# A minibinder against a Microbacterium metalloprotease

The target is a zinc-dependent metalloprotease family protein from Microbacterium, possibly a single domain of it.

Target sequence: MPELTINRILVGAERFTAADRQNTADAIGVMRQIFLGIGLHLRIELFRMSVAEAGRFVHITGFADVVALTHRVQAGPVGTIDMFVVRTMSGTGVGWSPIGGPCDKSTKGATGVAVSLIGANAAFRGNTFAHEVGHYLGLSHASCSDPALTTNFIRGGGCSSEANVGISPAQASAMLAHCSIRP

Starting binder, 73 residues: HRREVRRILRSRRGSFIARVELQLDGDIVQSATVAVRDVATGRTFEYGSDMPLSLDAALRNIQAFVNEVEELA

Predicted complex (target, then binder):
């Protein structure tokens, strides 16, 4: 069965309240359900960065901070995805990811995804997590105007919704072909 | 009112060139695709962003991002 290992990294772990940790776990549970829809199983490895280790990255102020963070920090072996969980990003930012992220973890500014805990509920946050991992596995945004994709999991910010859980056959094929997927 | 805006940005020293595609609703960028090319090697890195910003703020943010890619190079 195809498997993906995600290294979940709490950025500034001392700042995560009990609710923040529960929200992270619940979002991961929703992401598992979304990817189970295409037969993709997740293995989640748990990592932390202290506030001291995270420094300025405790609060992401823009894409440059994400690039610097993903360049500087690696978790787990090659072929696994680093998912940096931050409590906040500037504005209403929810996530950032390379499209088609590398497996060798040596590529400048492309070695992980960043997700925030912004959102009203676990379904929204879990969509965000799955959405950014979908980018890393090679997907661009699904168009908001495509009637075949009205509940697609990777619809852009203008049409995001907790109901967005669908993955098309073409998207599934592209994701499962990514070098991070273990057969 | 949804529309697409495309731009080309260069890093501070010109070592990287970014092709940017922005999806707007009215005056707000809702999402972006950024393709960064390393001029010396030809390697390309693509990124998806889901951070709603005004058009000017989005372009400033992406410019800072491209400059940071160069600084880390």
């Amino acid at each position: 069965m195809p498997e993906l290992t995600i290294n979940r990294i709490l950025v500034g772990a001392e700042r995560f309240t009990a609710a923040d940790r529960q929200n992270t776990a619940d979002a991961i549970g929703v992401m598992r359900q979304i990817f189970l829809g295409i037969g993709l199983h997740l293995r989640i490895e748990l990592f932390r960065m202290s506030v001291a280790e995270a420094g300025r990255f405790v609060h992401i102020t823009g894409f440059a901070d994400v690039v610097a963070l993903t360049h500087r920090v690696q978790a787990g072996p090659v072929g696994t995805i680093d998912m940096f969980v931050v409590r906040t990003m500037s504005g209403t930012g929810v996530g950032w990811s390379p499209i088609g992220g590398p497996c060798d973890k040596s590529t400048k500014g492309a070695t992980g995804v960043a997700v925030s805990l912004i959102g009203a509920n676990a379904a929204f946050r879990g969509n965000t997590f799955a959405h950014e991992v979908g980018h890393y596995l090679g997907l661009s945004h699904a168009s908001c105007s495509d009637p075949a994709l009205t509940t697609n999991f990777i619809r852009g910010g203008g049409c995001s919704s907790e109901a967005n859980v669908g993955i098309s056959p073409a998207q599934a094929s592209a994701m499962l072909a990514h070098c991070s997927i273990r057969p | 009112h949804r529309r697409e805006v495309r731009r080309i940005l260069r890093s501070r020293r010109g070592s990287f060139i970014a092709r940017v595609e922005l999806q707007l609703d009215g005056d707000i960028v809702q999402s972006a695709t950024v393709a960064v090319r390393d001029v010396a090697t030809g390697r390309t890195f693509e990124y998806g962003s889901d951070m709603p910003l005004s058009l000017d703020a989005a372009l400033r943010n992406i410019q800072a991002f491209v400059n940071e890619v160069e600084e880390l190079a």

The binder's fourth strand pairs with the target backbone between Val94 and Ile99, placing binder Asp50 against target His131 and His141. The binder's helix lies across target Phe63, Ala64, Val67 and His71.

All structures here are computed, and every verdict on binding is a prediction drawn from them, not a measurement. Each candidate is made from and compared with the baseline, the best design so far.

## The pairing strand and the helix

Is p.Phe45Arg with p.Glu68Lys a neutral change for predicted binding? No, it is beneficial, and both substitutions enter the baseline. On the strand, Phe45 rests against target Thr107, whereas arginine only grazes Thr107 and Ala110. On the helix, lysine keeps glutamate's contact with target Ala64 and Val67 but brings a positive charge near target Arg56. These contacts do not explain the gain, and neither substitution can be credited alone.

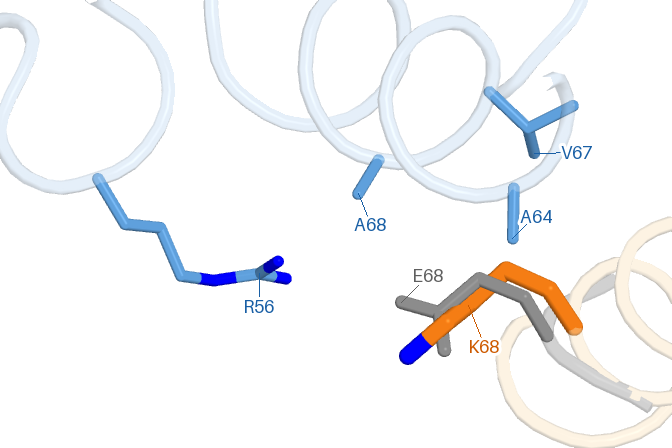
Position 68 in p.Glu68Lys, with the old side chain gray, the new one orange, and target Arg56, Ala64, Val67 and Ala68 blue. Only one of the repeated predictions is pictured each time, with dashes for its possible hydrogen bonds; the text follows the consensus of the predictions, so the two can differ.

What happens to predicted binding with p.Asn61Trp and p.Lys68Met, both on the helix? It goes down, so the baseline stands. Tryptophan spreads over target Thr61, Gly62, Phe63 and Ser90 but gives up asparagine's hydrogen bond to the Phe63 backbone. Methionine still touches target Ala64 and Val67. The lost bond may matter, though either substitution could be responsible.

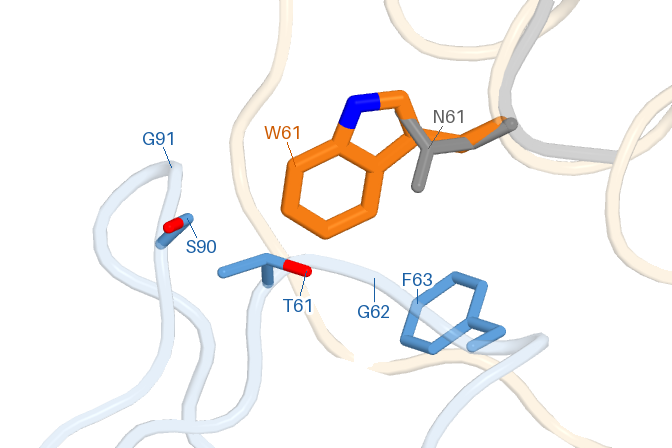
The p.Asn61Trp substitution beside target Thr61, Gly62, Phe63, Ser90 and Gly91.

Is the predicted effect of p.Tyr47Phe on affinity positive, negative or null? Essentially null, and tyrosine stays. Both rings on this strand lie against target Trp96, Ser97 and Pro98, and phenylalanine also reaches Ala110. The hydroxyl appears dispensable.

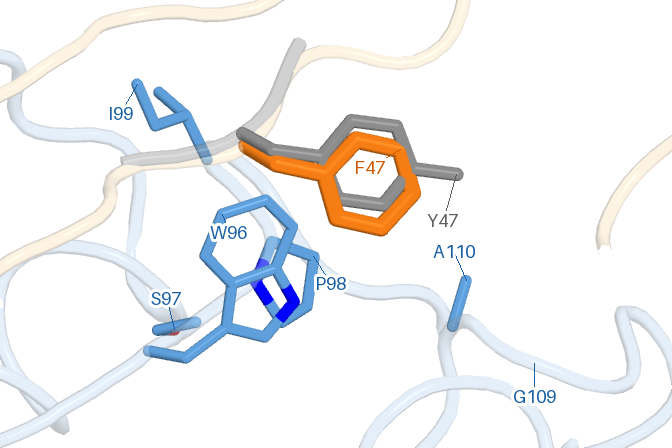
The p.Tyr47Phe substitution with target Trp96, Ser97, Pro98 and Ala110.

## Around the end of the pairing strand

Which label fits the predicted binding of p.Pro52Ser: gain, loss or neutral? Gain, and Ser52 joins the baseline. In the loop after the strand, proline only brushes target Thr92 and Gly93, while serine hydrogen-bonds to Thr92 through its own backbone. Proline has no backbone NH to donate, which plausibly explains the difference.

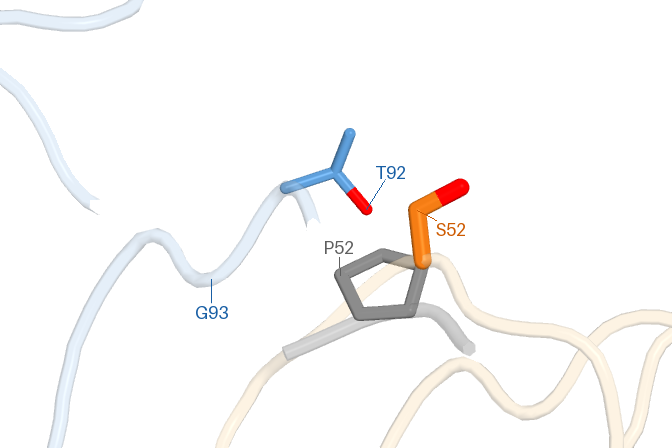
The p.Pro52Ser substitution near target Thr92 and Gly93.

Would p.Ser52Pro with p.Lys68Tyr be a gain or a loss for modelled binding? A large loss, and both are dropped. Ser52 bonds to target Thr92 and Lys68 touches target Ala64 and Val67, but this candidate cannot be placed reliably on the target. It differs from the previous baseline only by Tyr68, which suggests that the bulky ring suits this helix position poorly.

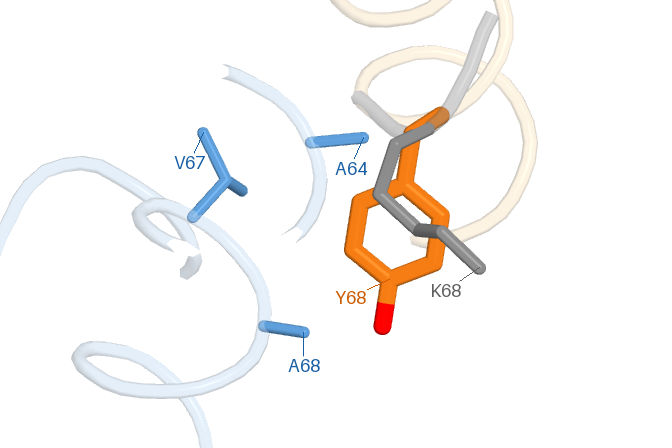
The p.Lys68Tyr substitution with target Ala64, Val67 and Ala68.

Is p.Ser49Met neutral as far as predicted binding goes? No, it is strongly beneficial, and Met49 is carried forward. Serine on the pairing strand touches only target Phe63, whereas methionine reaches both Phe63 and Trp96. Neighbouring binder Asp50 also settles against target Gly95. The longer, flexible, nonpolar side chain probably fills space between the aromatic rings that serine leaves open.

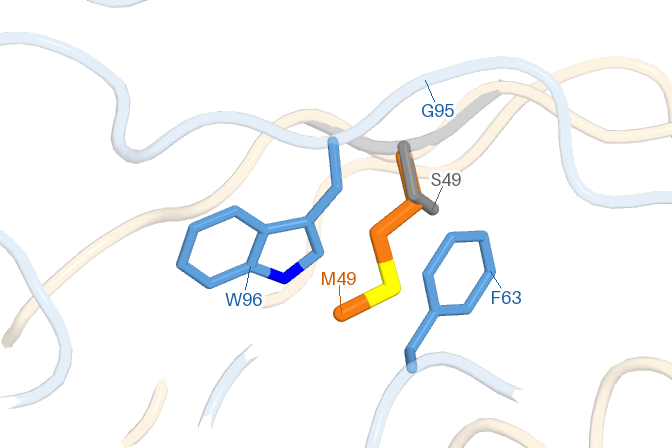
The p.Ser49Met substitution among target Phe63, Gly95 and Trp96.

## The strands near the target's glycine-rich loop

What happens to predicted binding in the p.Arg2Ser candidate? It stays about level, and Arg2 remains. On the first strand, arginine leans on target Cys144, while the shorter serine scarcely reaches Cys144 and Gly158. That contact seems to contribute little.

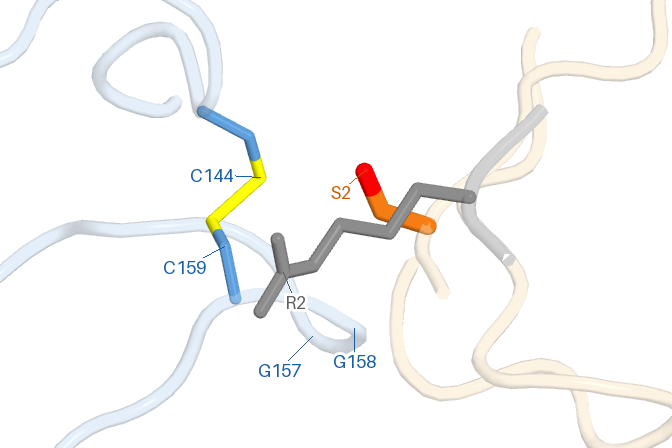
The p.Arg2Ser substitution near target Cys144, Gly157, Gly158 and Cys159.

Does p.Asp25Arg have a positive, negative or null effect on computed affinity? About null, so it is not kept. Aspartate on the second strand hardly meets target Gly158, while arginine lies against it and hydrogen-bonds to its backbone. The new bond may only repay the cost of fixing a flexible side chain and displacing water.

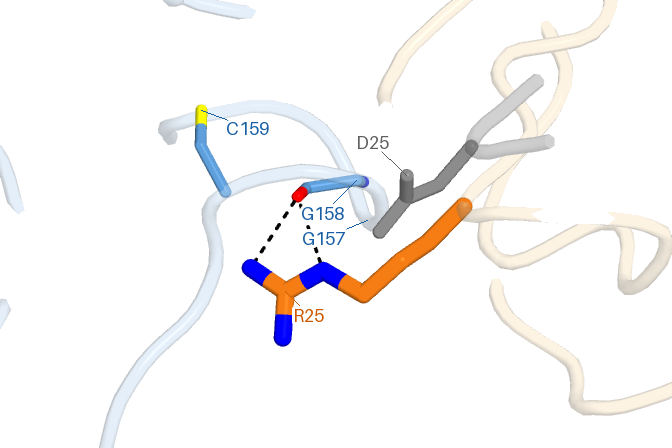
The p.Asp25Arg substitution beside target Gly157, Gly158 and Cys159.

## The helix face

Is p.Phe65Gln best labelled a gain, a loss or neutral for predicted binding? A large loss, so Phe65 stays. Its ring nestles against target Phe63, Val67 and Trp96. Glutamine instead contacts target Gly62, Phe63 and Ala64, hydrogen-bonding to the backbone of the latter two, and the binder shifts.

Binder Val34, Val36 and Tyr47 now meet target Phe63, but Tyr47 leaves target Trp96. The backbone bonds from binder Gly48 to target Ser97 and from binder Asp50 to target Val94 also disappear. The ring apparently anchors the binder on a hydrophobic patch, holding the strand in place.

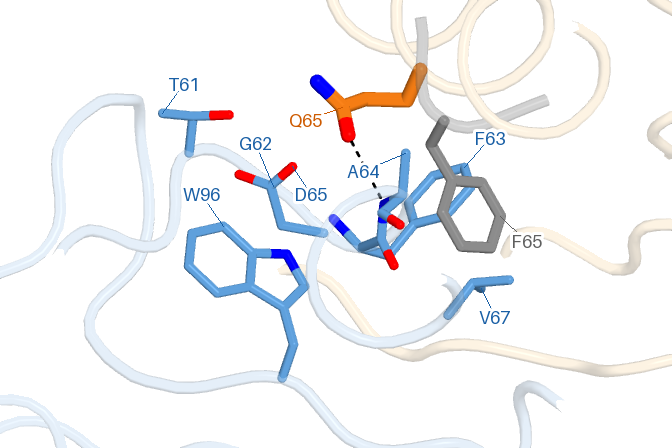
The p.Phe65Gln substitution with target Gly62, Phe63, Ala64, Val67 and Trp96.

## The pairing strand and its adjoining loop

Would p.Glu46Arg be a predicted gain or loss for binding? Neither, and the baseline holds. Both residues touch target Ile99 and pair with it backbone to backbone. Arginine adds a hydrogen bond to target Ser140, with no evident benefit.

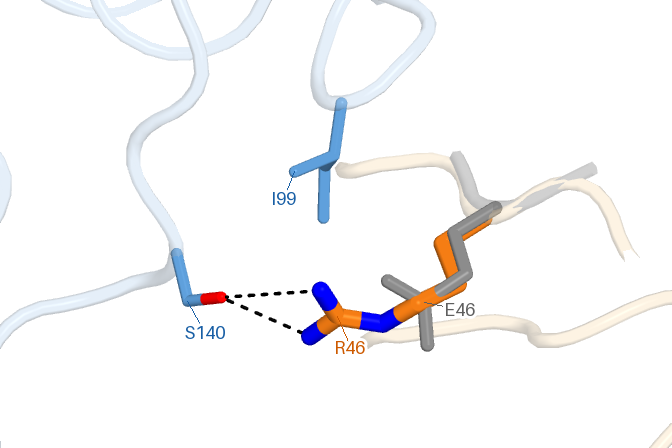
The p.Glu46Arg substitution with target Ile99 and Ser140.

Is p.Glu46Ile a neutral change for modelled binding? Yes, roughly neutral, so Glu46 remains. Isoleucine preserves the same contact and backbone bond with target Ile99, and binder Asp50 picks up contact with target Val94. Acidic, basic and nonpolar residues fare alike, suggesting that position 46 works mainly through its backbone.

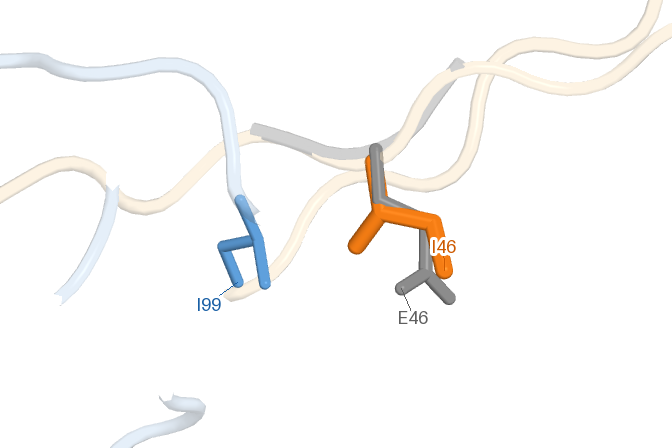
The p.Glu46Ile substitution next to target Ile99.

What happens to predicted binding with p.Leu53Lys? It hardly moves, and leucine is retained. Both side chains in this loop rest on target Gly91, and lysine adds a hydrogen bond to its backbone. Water may compete too well for that bond to help.

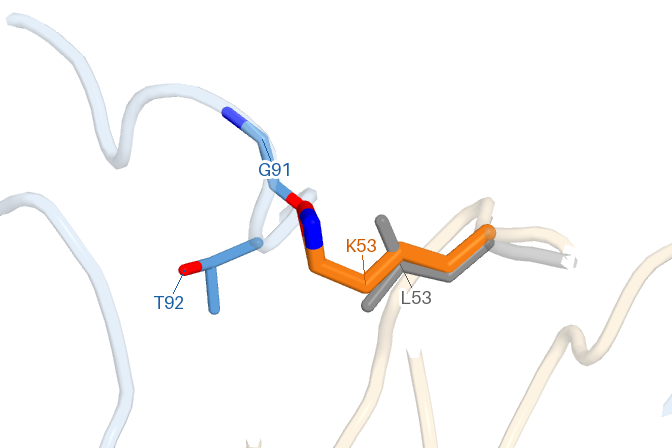
The p.Leu53Lys substitution near target Gly91 and Thr92.

## The flanking strands and the helix

Is the expected effect of p.Gln30Glu on affinity positive, negative or null? Null, or nearly so, and Gln30 stays. On the third strand, both similarly shaped residues lie against target Gly157 and Gly158, which offer no charged partner.

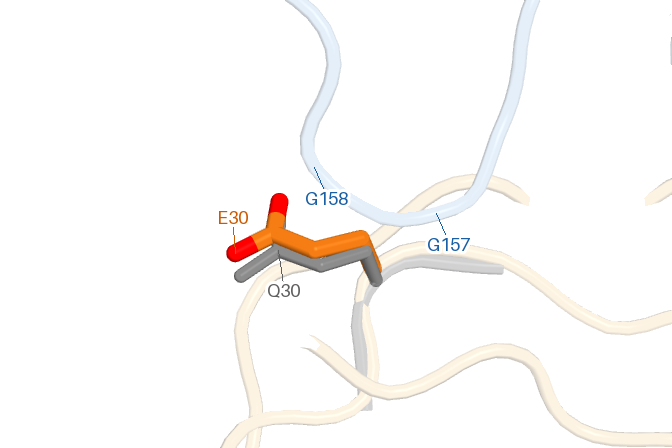
The p.Gln30Glu substitution beside target Gly157 and Gly158.

Which label suits the predicted binding of p.Asn61Leu with p.Lys68Ile: gain, loss or neutral? Loss, a large one, and neither is kept. Leucine gives up asparagine's contact and hydrogen bond with target Phe63, touching target Gly91 and Thr92 instead. Binder Ser52 loses its backbone bond to Thr92. Isoleucine keeps lysine's contact with target Ala64 and Val67, without the charge near target Arg56. The missing hydrogen bonds are a plausible cause, but the substitutions cannot be separated.

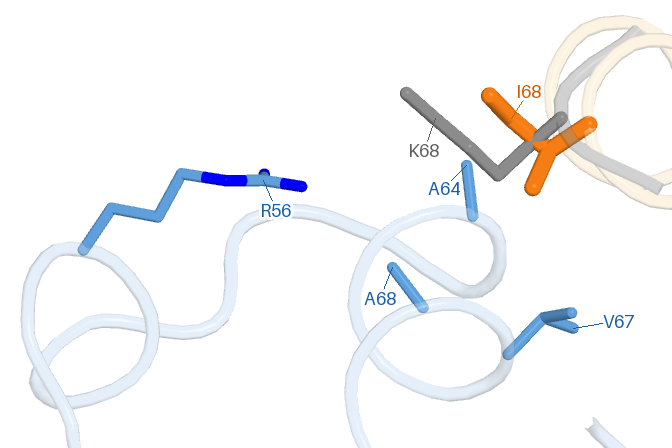
The p.Lys68Ile substitution with target Arg56, Ala64, Val67 and Ala68.

Would p.Asp25Glu be a gain or a loss for computed binding? Neither, so Asp25 remains. Despite its extra length, glutamate only skims target Gly158, just as aspartate does.

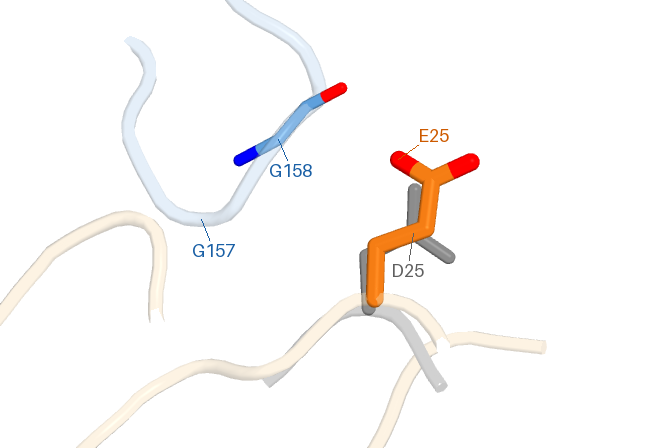
The p.Asp25Glu substitution near target Gly157 and Gly158.

Is p.Gln23Met neutral for predicted binding? Yes, about neutral, and it is not adopted. Glutamine on the second strand has no lasting target contact, while methionine reaches target Gly157. A glycine probably offers too little nonpolar surface to reward it.

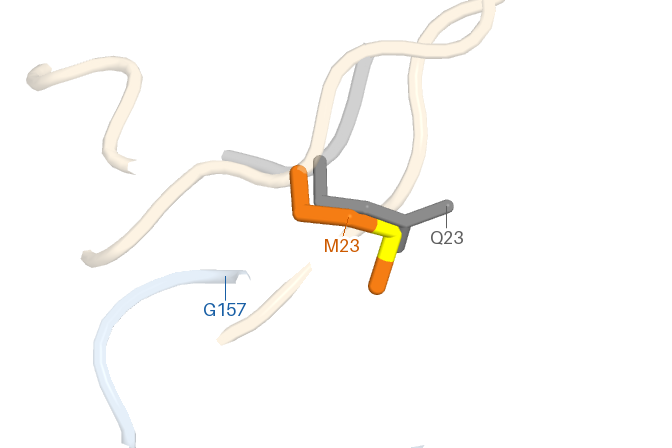
The p.Gln23Met substitution beside target Gly157.

## What this target wants from a binder

The best design carries p.Phe45Arg, p.Ser49Met, p.Pro52Ser and p.Glu68Lys. It is predicted to bind far better than the start, with a confidently modelled interface.

Final binder: HRREVRRILRSRRGSFIARVELQLDGDIVQSATVAVRDVATGRTREYGMDMSLSLDAALRNIQAFVNKVEELA

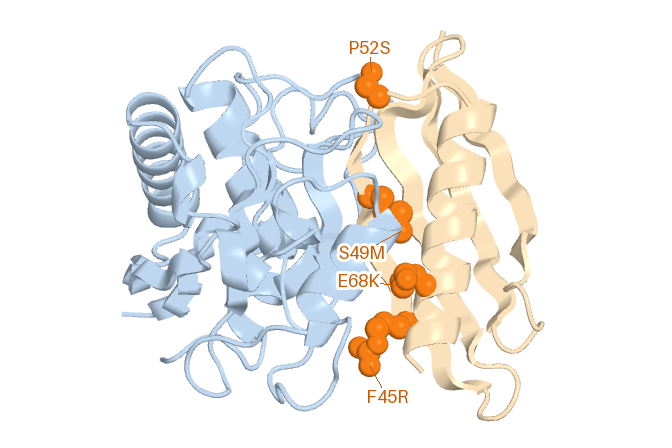
The whole final complex, with the target pale blue, the binder pale orange and the side chains that differ from the start as orange spheres.

The predictions favor a paired strand backed by hydrophobic contact with target Phe63 and Trp96. Methionine at binder position 49 and phenylalanine at 65 supply that contact, and small or polar residues there fare much worse. Binder position 47 accepts tyrosine or phenylalanine, while 52 does better with a free backbone NH near target Thr92 than with proline. Binder Asp50 hydrogen-bonds to target His131 and His141, but its importance is untested.

On the binder's helix, the predictions support keeping Asn61 and Lys68 and avoiding tyrosine at 68, although the evidence comes from paired substitutions. Binder positions 2, 23, 25, 30, 46 and 53 tolerate the replacements tried, and extra contacts there bring no clear predicted gain. Above all, the models disfavor changes that disturb the aromatic patch or the backbone pairing beside it.